Client: The target is bacterial holo-[acyl-carrier-protein] synthase, with this sequence: MIFGIGVDLVEVSRIRESLEKFPERFARKVFTKVEQEYCTRMPEPAMHYAARFAAKESFLKALGTGKARGIAWTEVGVANLDSGQPTLELSGRAAEVMAERGAAVAHVSLSHSKGHALAAVVLEKLGE

The starting design is a 64-residue minibinder: GRPFTDDDRENIKLQLEIFMIQQGGAKPNEEFEEQFVESVAEEMGAERTRENEAVVEAIYQALQ

Here is the predicted structure of the unmutated complex.
């Protein structure tokens, strides 16, 4: 059954501006190496980065804690299956807090249109 | 608490950028600034002092 749902909408231009202002630090602070490698291969990296930022925010909303309890941005990462389907990879405090709260499985969907990126995350209950 | 270095100041500017993205471009207010100052102190592990808070506030105002 569902533990929680989170949705987030991110303006691509804000991500682009942050990537330009902090050419290395922003990406390194917020995005996993896997996410950086994926996004930088794209013709327009900012929209893919924006979708991944939205995914992290959506996860935190679904979890219900925000970044409390020492969760780092890089502990919530998007990876893609061979099919292209996005998945969430959780590590460190993010994984620990998820288990502590009784959530087990994360589902993610990403989308973007002119100027915005969207993500939705659904967390399933542990052992229900 | 130690005084902030130049590298600490750059990290504070970065944290403000991230914080502004989270807020969806909403206009800052006094409560918003206070939440940001608190989050910076926690993230950087620095003790809250008048000096460190004043630096964070100055950076916040400069980037508005």
């Amino acid at each position: 059954m569902i533990f929680g749902i989170g949705v987030d909408l991110v303006e691509v231009s804000r991500i682009r501006e942050s990537l330009e202002k902090f050419p290395e630090r922003f990406a390194r602070k917020v995005f996993t190496k896997v996410e950086q490698e994926y996004c930088t291969r794209m013709p327009e990296p900012a929209m893919h980065y924006a979708a991944r930022f939205a995914a992290k925010e959506s996860f935190l909303k679904a979890l219900g804690t925000g970044k409390a309890r020492g969760i780092a941005w890089t502990e919530v990462g998007v990876a893609n299956l061979d099919s292209g389907q996005p998945t969430l990879e959780l590590s460190g405090r993010a994984a620990e807090v998820m288990a502590e709260r009784g959530a087990a499985v994360a589902h993610v969907s990403l989308s973007h249109s002119k100027g915005h990126a969207l993500a939705a995350v659904v967390l399933e209950k542990l052992g229900e | 608490g130690r005084p902030f270095t130049d590298d600490d100041r750059e990290n504070i500017k970065l944290q403000l950028e991230i914080f502004m993205i989270q807020q969806g471009g909403a206009k800052p207010n006094e409560e918003f600034e206070e939440q940001f100052v608190e989050s910076v102190a926690e993230e950087m592990g620095a003790e809250r002092t008048r000096e460190n808070e004043a630096v964070v506030e100055a950076i916040y105002q400069a980037l508005q």

Where does it sit?

Consultant: On a mostly helical site, where the target's hydrophobic F22, F26, F53 and W73 lie alongside its charged K21, R25, K29 and E57. All structures and outcomes here are computed predictions, untested by experiment.

Client: The start is our first reference. What about D7E with E10W? D7 forms a salt bridge with target R25, while E10 grazes target F22 and R25.

Consultant: The design ranks about level, so the reference stays. E7 keeps the bridge, and W10 lies against both target residues with no evident benefit.

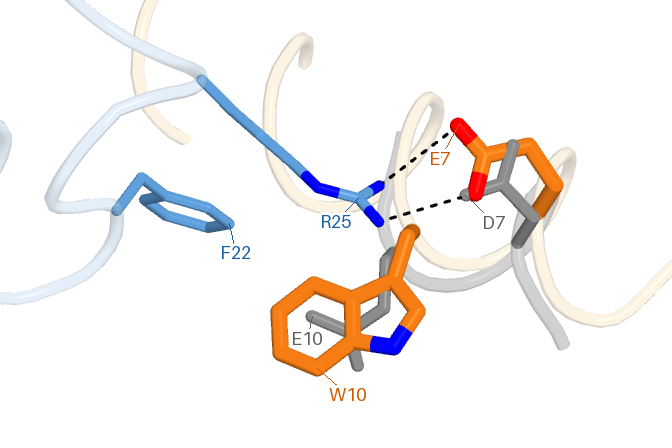
E10W and D7E beside target F22 and R25, with old side chains gray, new ones orange and target residues blue. Throughout, dashed lines are the polar contacts of just the one model drawn; only those that persist from model to model count as bonds in the text.

Client: And E17D? Binder E17 hydrogen-bonds to target S18, pairs with K21 and rests on F22.

Consultant: A predicted gain, and the new reference. D17 keeps all three contacts, and binder I21 now reaches target R14. The shorter acid may let the helix settle closer.

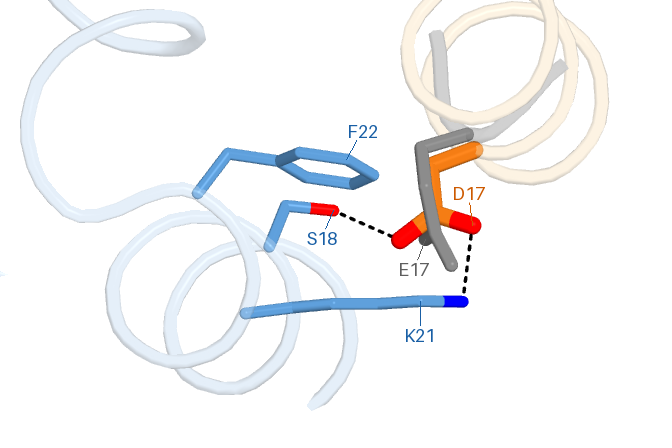
E17D with target S18, K21 and F22.

Client: What of F32L with Y60F, in helices 2 and 3? Neither original residue has a lasting target contact.

Consultant: This scores above the reference, and both mutations carry forward. The new residues also stay off the target, so contacts don't explain the gain.

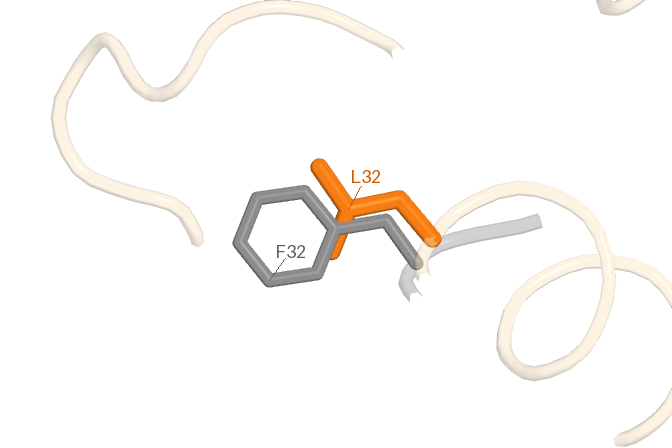
F32L, with no target residue near enough to draw.

Client: D17Y replaces the aspartate that meets target S18, K21 and F22. How does it fare?

Consultant: About the same, so D17 stays. Tyrosine lies against those three and the target's own E17, while binder M20 meets target R14. Extra packing may offset the lost hydrogen bond and salt bridge.

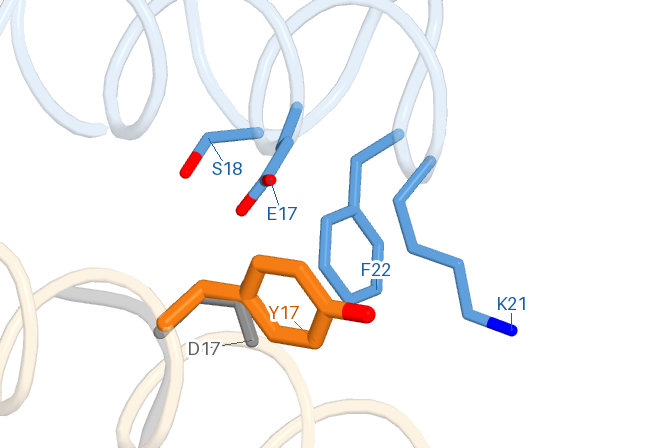
D17Y with target E17, S18, K21 and F22.

Client: How about D7Y with I21F? D7 pairs with target R25, and I21 nestles among target R14, I15, F26 and F53.

Consultant: A large predicted loss. Y7 only skims R25, and F21 trades target F26 for V10. Binder I18 and Q22 lose their packing against target F53, and Q22 against E57 too. The ring may wedge the helix away, though the missing salt bridge could also matter.

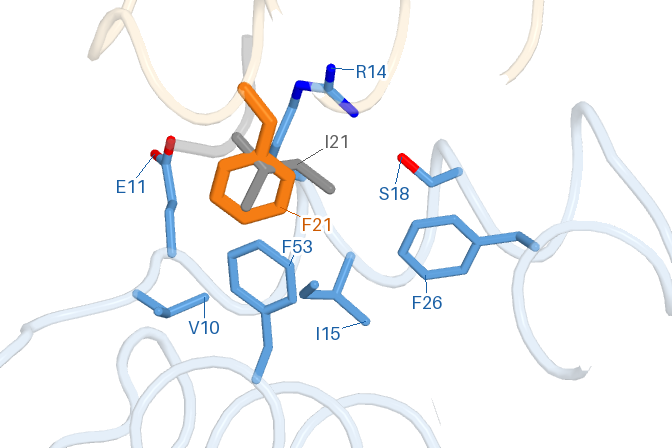
I21F among target V10, E11, R14, I15, S18, F26 and F53.

Client: And N11H with G25D? N11 now just brushes target R25, and G25, in a loop, brushes target R14.

Consultant: No real change, so neither is kept. H11 contacts target K29, and the backbone at binder M20 and G24 hydrogen-bonds to target R14. D25 sits near target E11, however, and repulsion may cancel any benefit.

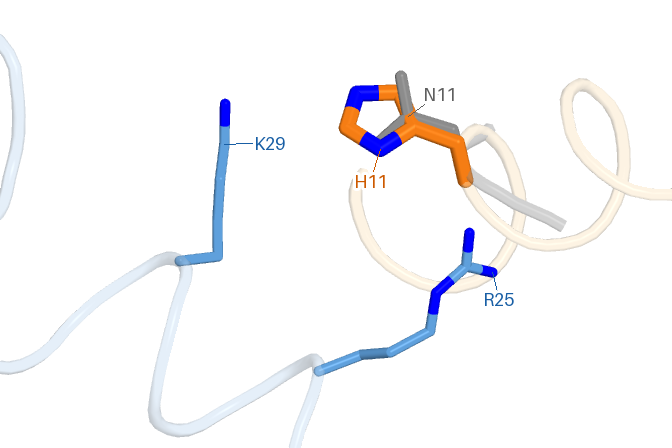
N11H beside target R25 and K29.

Client: What about E10D with Q22Y? E10 grazes target F22 and R25. Q22 fits against target F53, E57 and W73, hydrogen-bonding to E57.

Consultant: It ranks lower. D10 stays peripheral, while Y22 gains target K67 but loses F53 and the hydrogen bond. Binder D7 also loses its salt bridge. The contacts suggest position 22 is responsible, but this pair alone cannot establish that.

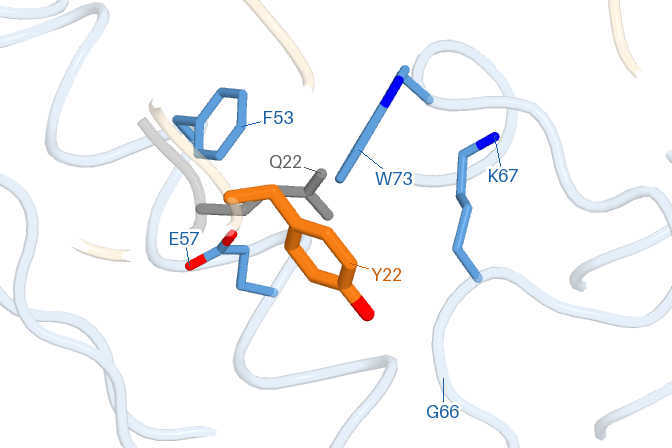
Q22Y with target F53, E57, G66, K67 and W73.

Client: And E10D alone, at that glancing contact with target F22 and R25?

Consultant: Essentially a tie, and E10 stays. The contact remains faint, which points to Q22Y as the likely cause of the previous loss.

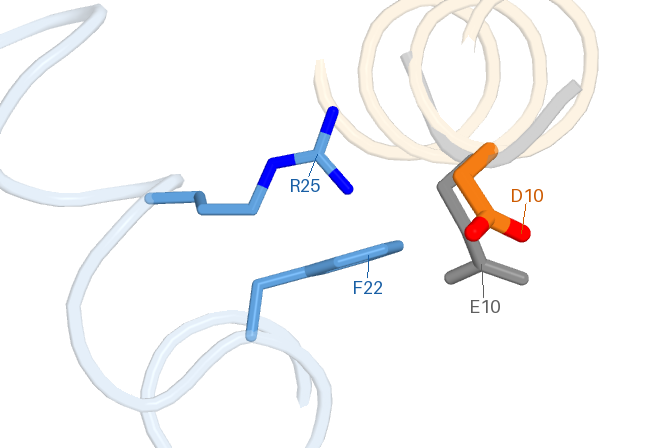
E10D near target F22 and R25.

Client: What does D7E do alone, given the salt bridge from D7 to target R25?

Consultant: It ranks level and is not kept. E7 hardly reaches R25 here, suggesting that this bridge is dispensable.

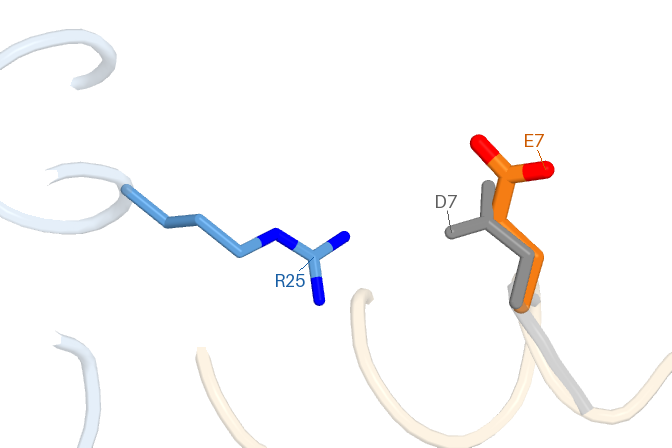
D7E beside target R25.

Client: How about E10D with Q22F? Again, E10 skims target F22 and R25, and Q22 meets target F53, E57 and W73.

Consultant: This scores far below the reference. The new ring keeps E57 and W73 but loses F53 and the hydrogen bond, and binder D7 loses its bridge. Since E10D alone is neutral, Q22F is the likely cause, perhaps because it leaves the target's acid without a polar partner.

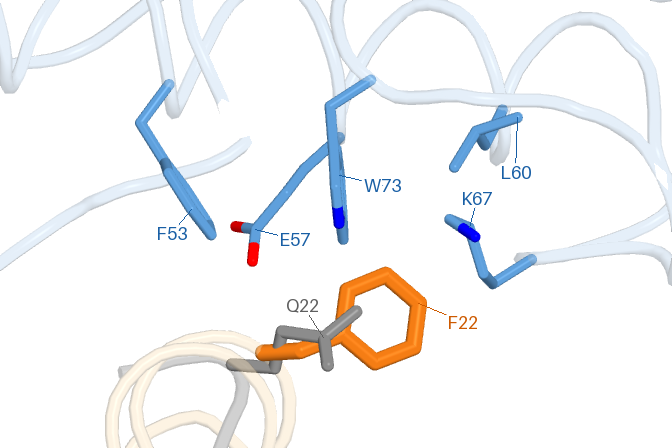
Q22F with target F53, E57, L60, K67 and W73.

Client: And Q15L in helix 1 with R48F in helix 3? Neither original residue touches the target consistently.

Consultant: The design ranks higher and becomes the reference. L15 only brushes target K29, and F48 makes no stable contact. An effect on the binder's own fold is possible, but neither mutation can be credited separately.

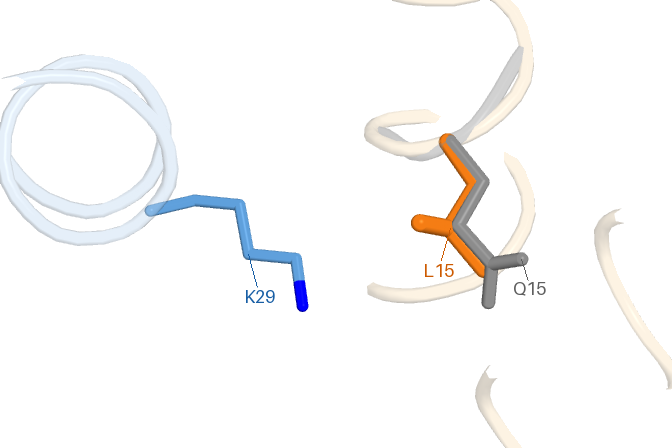
Q15L near target K29.

Client: What happens with L14K? L14 sits among target F22, R25, F26 and K29.

Consultant: The predicted loss is large, and the binder can no longer be placed reliably. Lysine probably suits this spot poorly, bringing a positive charge between two aromatic rings and two basic side chains.

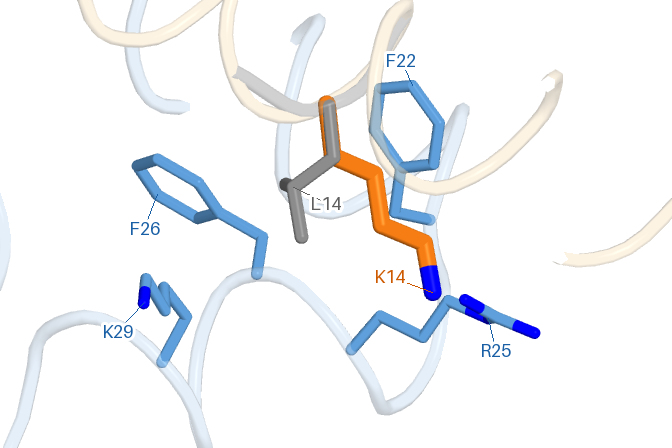
L14K laid onto the earlier design's pose, with target F22, R25, F26 and K29.

Client: And T49L with Q61E, two helix 3 positions without steady target contacts?

Consultant: The ranking hardly moves, and the reference stands. Neither replacement engages the target.

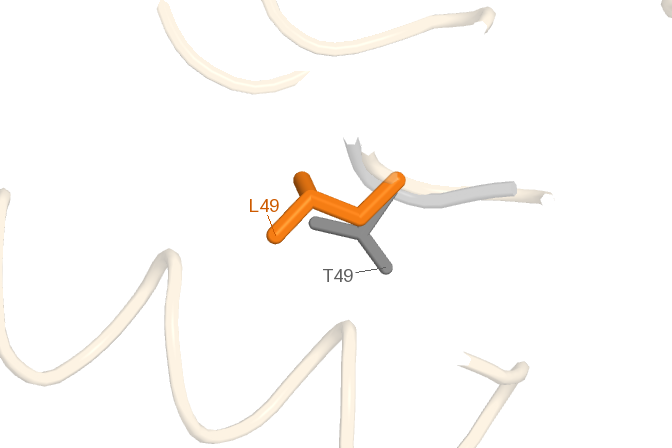
T49L, with no target residue close enough to show.

Client: What about E10F with E43W? E10 lightly touches target F22 and R25, while E43, in helix 2, forms a salt bridge with target K29.

Consultant: It ranks far lower. F10 leans on F22 and R25, and binder N11 hydrogen-bonds to R25, but W43 scarcely meets K29. Position 10 tolerates tryptophan in an earlier design, so losing E43 is the likelier cause, though it is not isolated.

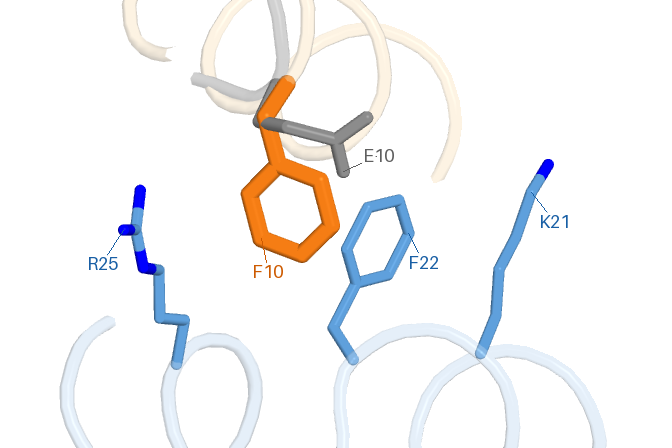
E10F with target K21, F22 and R25.

Client: And N29S, at a binder loop residue with no regular target contact?

Consultant: Neither gain nor loss, so N29 stays. Serine likewise remains clear of the target.

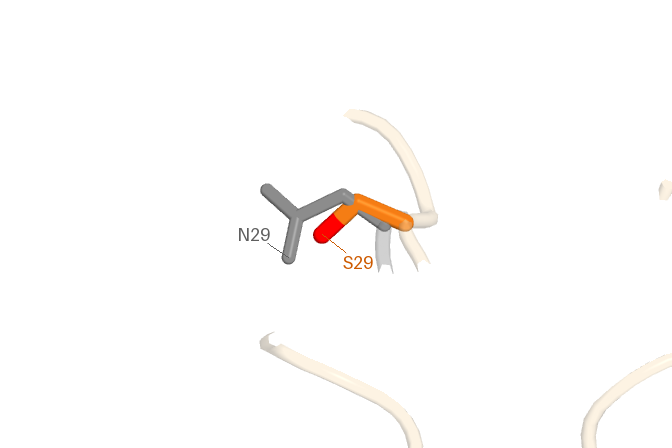
N29S, with no target residue within drawing range.

Client: How does N11E with D17I do? N11 grazes target R25, and D17 bonds with target S18 and K21 while touching F22.

Consultant: It scores below the reference. Binder E11 gains salt bridges to target R25 and K29, while I17 keeps the packing but loses both polar bonds. Isoleucine may lack the broad surface with which tyrosine compensates, although either mutation could be responsible.

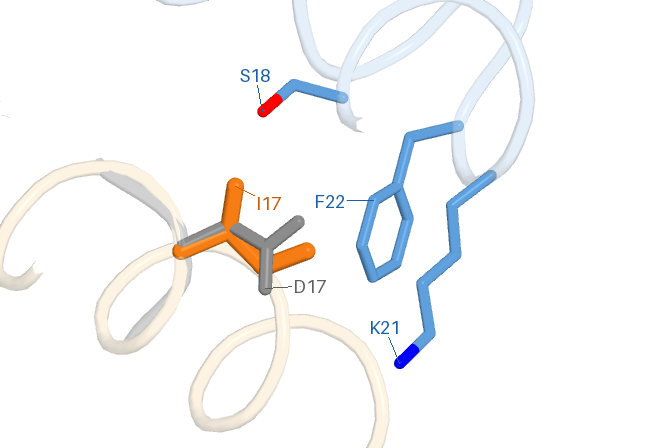
D17I with target S18, K21 and F22.

Client: And L14F with G25P? L14 lies against target F22, R25, F26 and K29, and G25 skims target R14.

Consultant: A large loss is predicted. F14 keeps the same neighbors, and P25 still only skims R14. Binder M20 and G24 gain backbone hydrogen bonds to R14, but binder D7 loses its bridge and K13 leaves target F22. The bulkier ring may shift the helix, or proline may strain the loop.

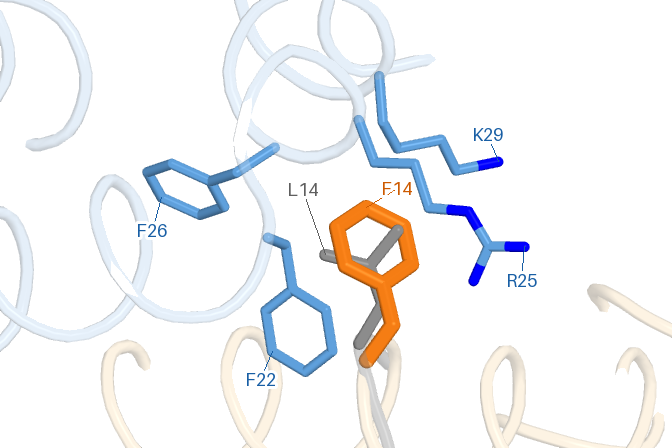
L14F among target F22, R25, F26 and K29.

Client: Which design is best overall?

Consultant: The one carrying Q15L, E17D, F32L, R48F and Y60F. It ranks far above the start, with a confidently predicted interface: GRPFTDDDRENIKLLLDIFMIQQGGAKPNEELEEQFVESVAEEMGAEFTRENEAVVEAIFQALQ

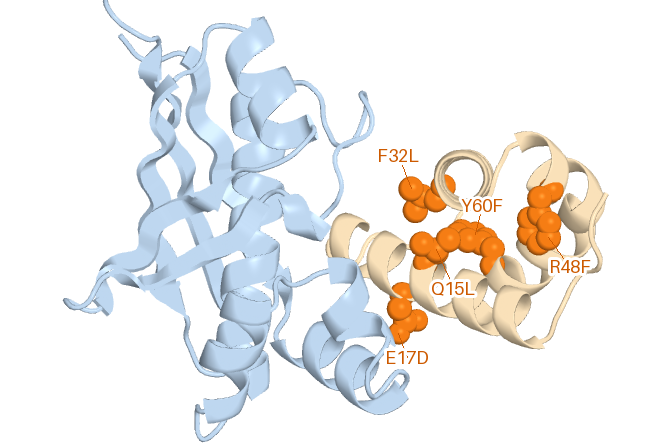
The final complex, with the target pale blue, the binder pale orange and side chains that differ from the start as orange spheres.

Client: So what does this target want from a binder?

Consultant: The predictions favor an aliphatic stripe along helix 1. L14 sits against target F22 and F26, I18 against target F26, V30, F53 and W73, and I21 against target R14, I15, F26 and F53. I18 is never varied, so its case rests on contacts alone.

Around that stripe they favor polar partners: glutamine at 22 for target E57, glutamate at 43 for target K29, and aspartate over glutamate at 17 for target S18 and K21, though tyrosine does about as well there. Binder positions 7 and 10 accept some substitutions, and mutations away from the interface can help for reasons the contacts leave open.

They argue against lysine at 14 and aromatic rings at 22. Designs with aromatics at 14, 21 or 43 also rank far lower, although each carries a second mutation that may share the blame.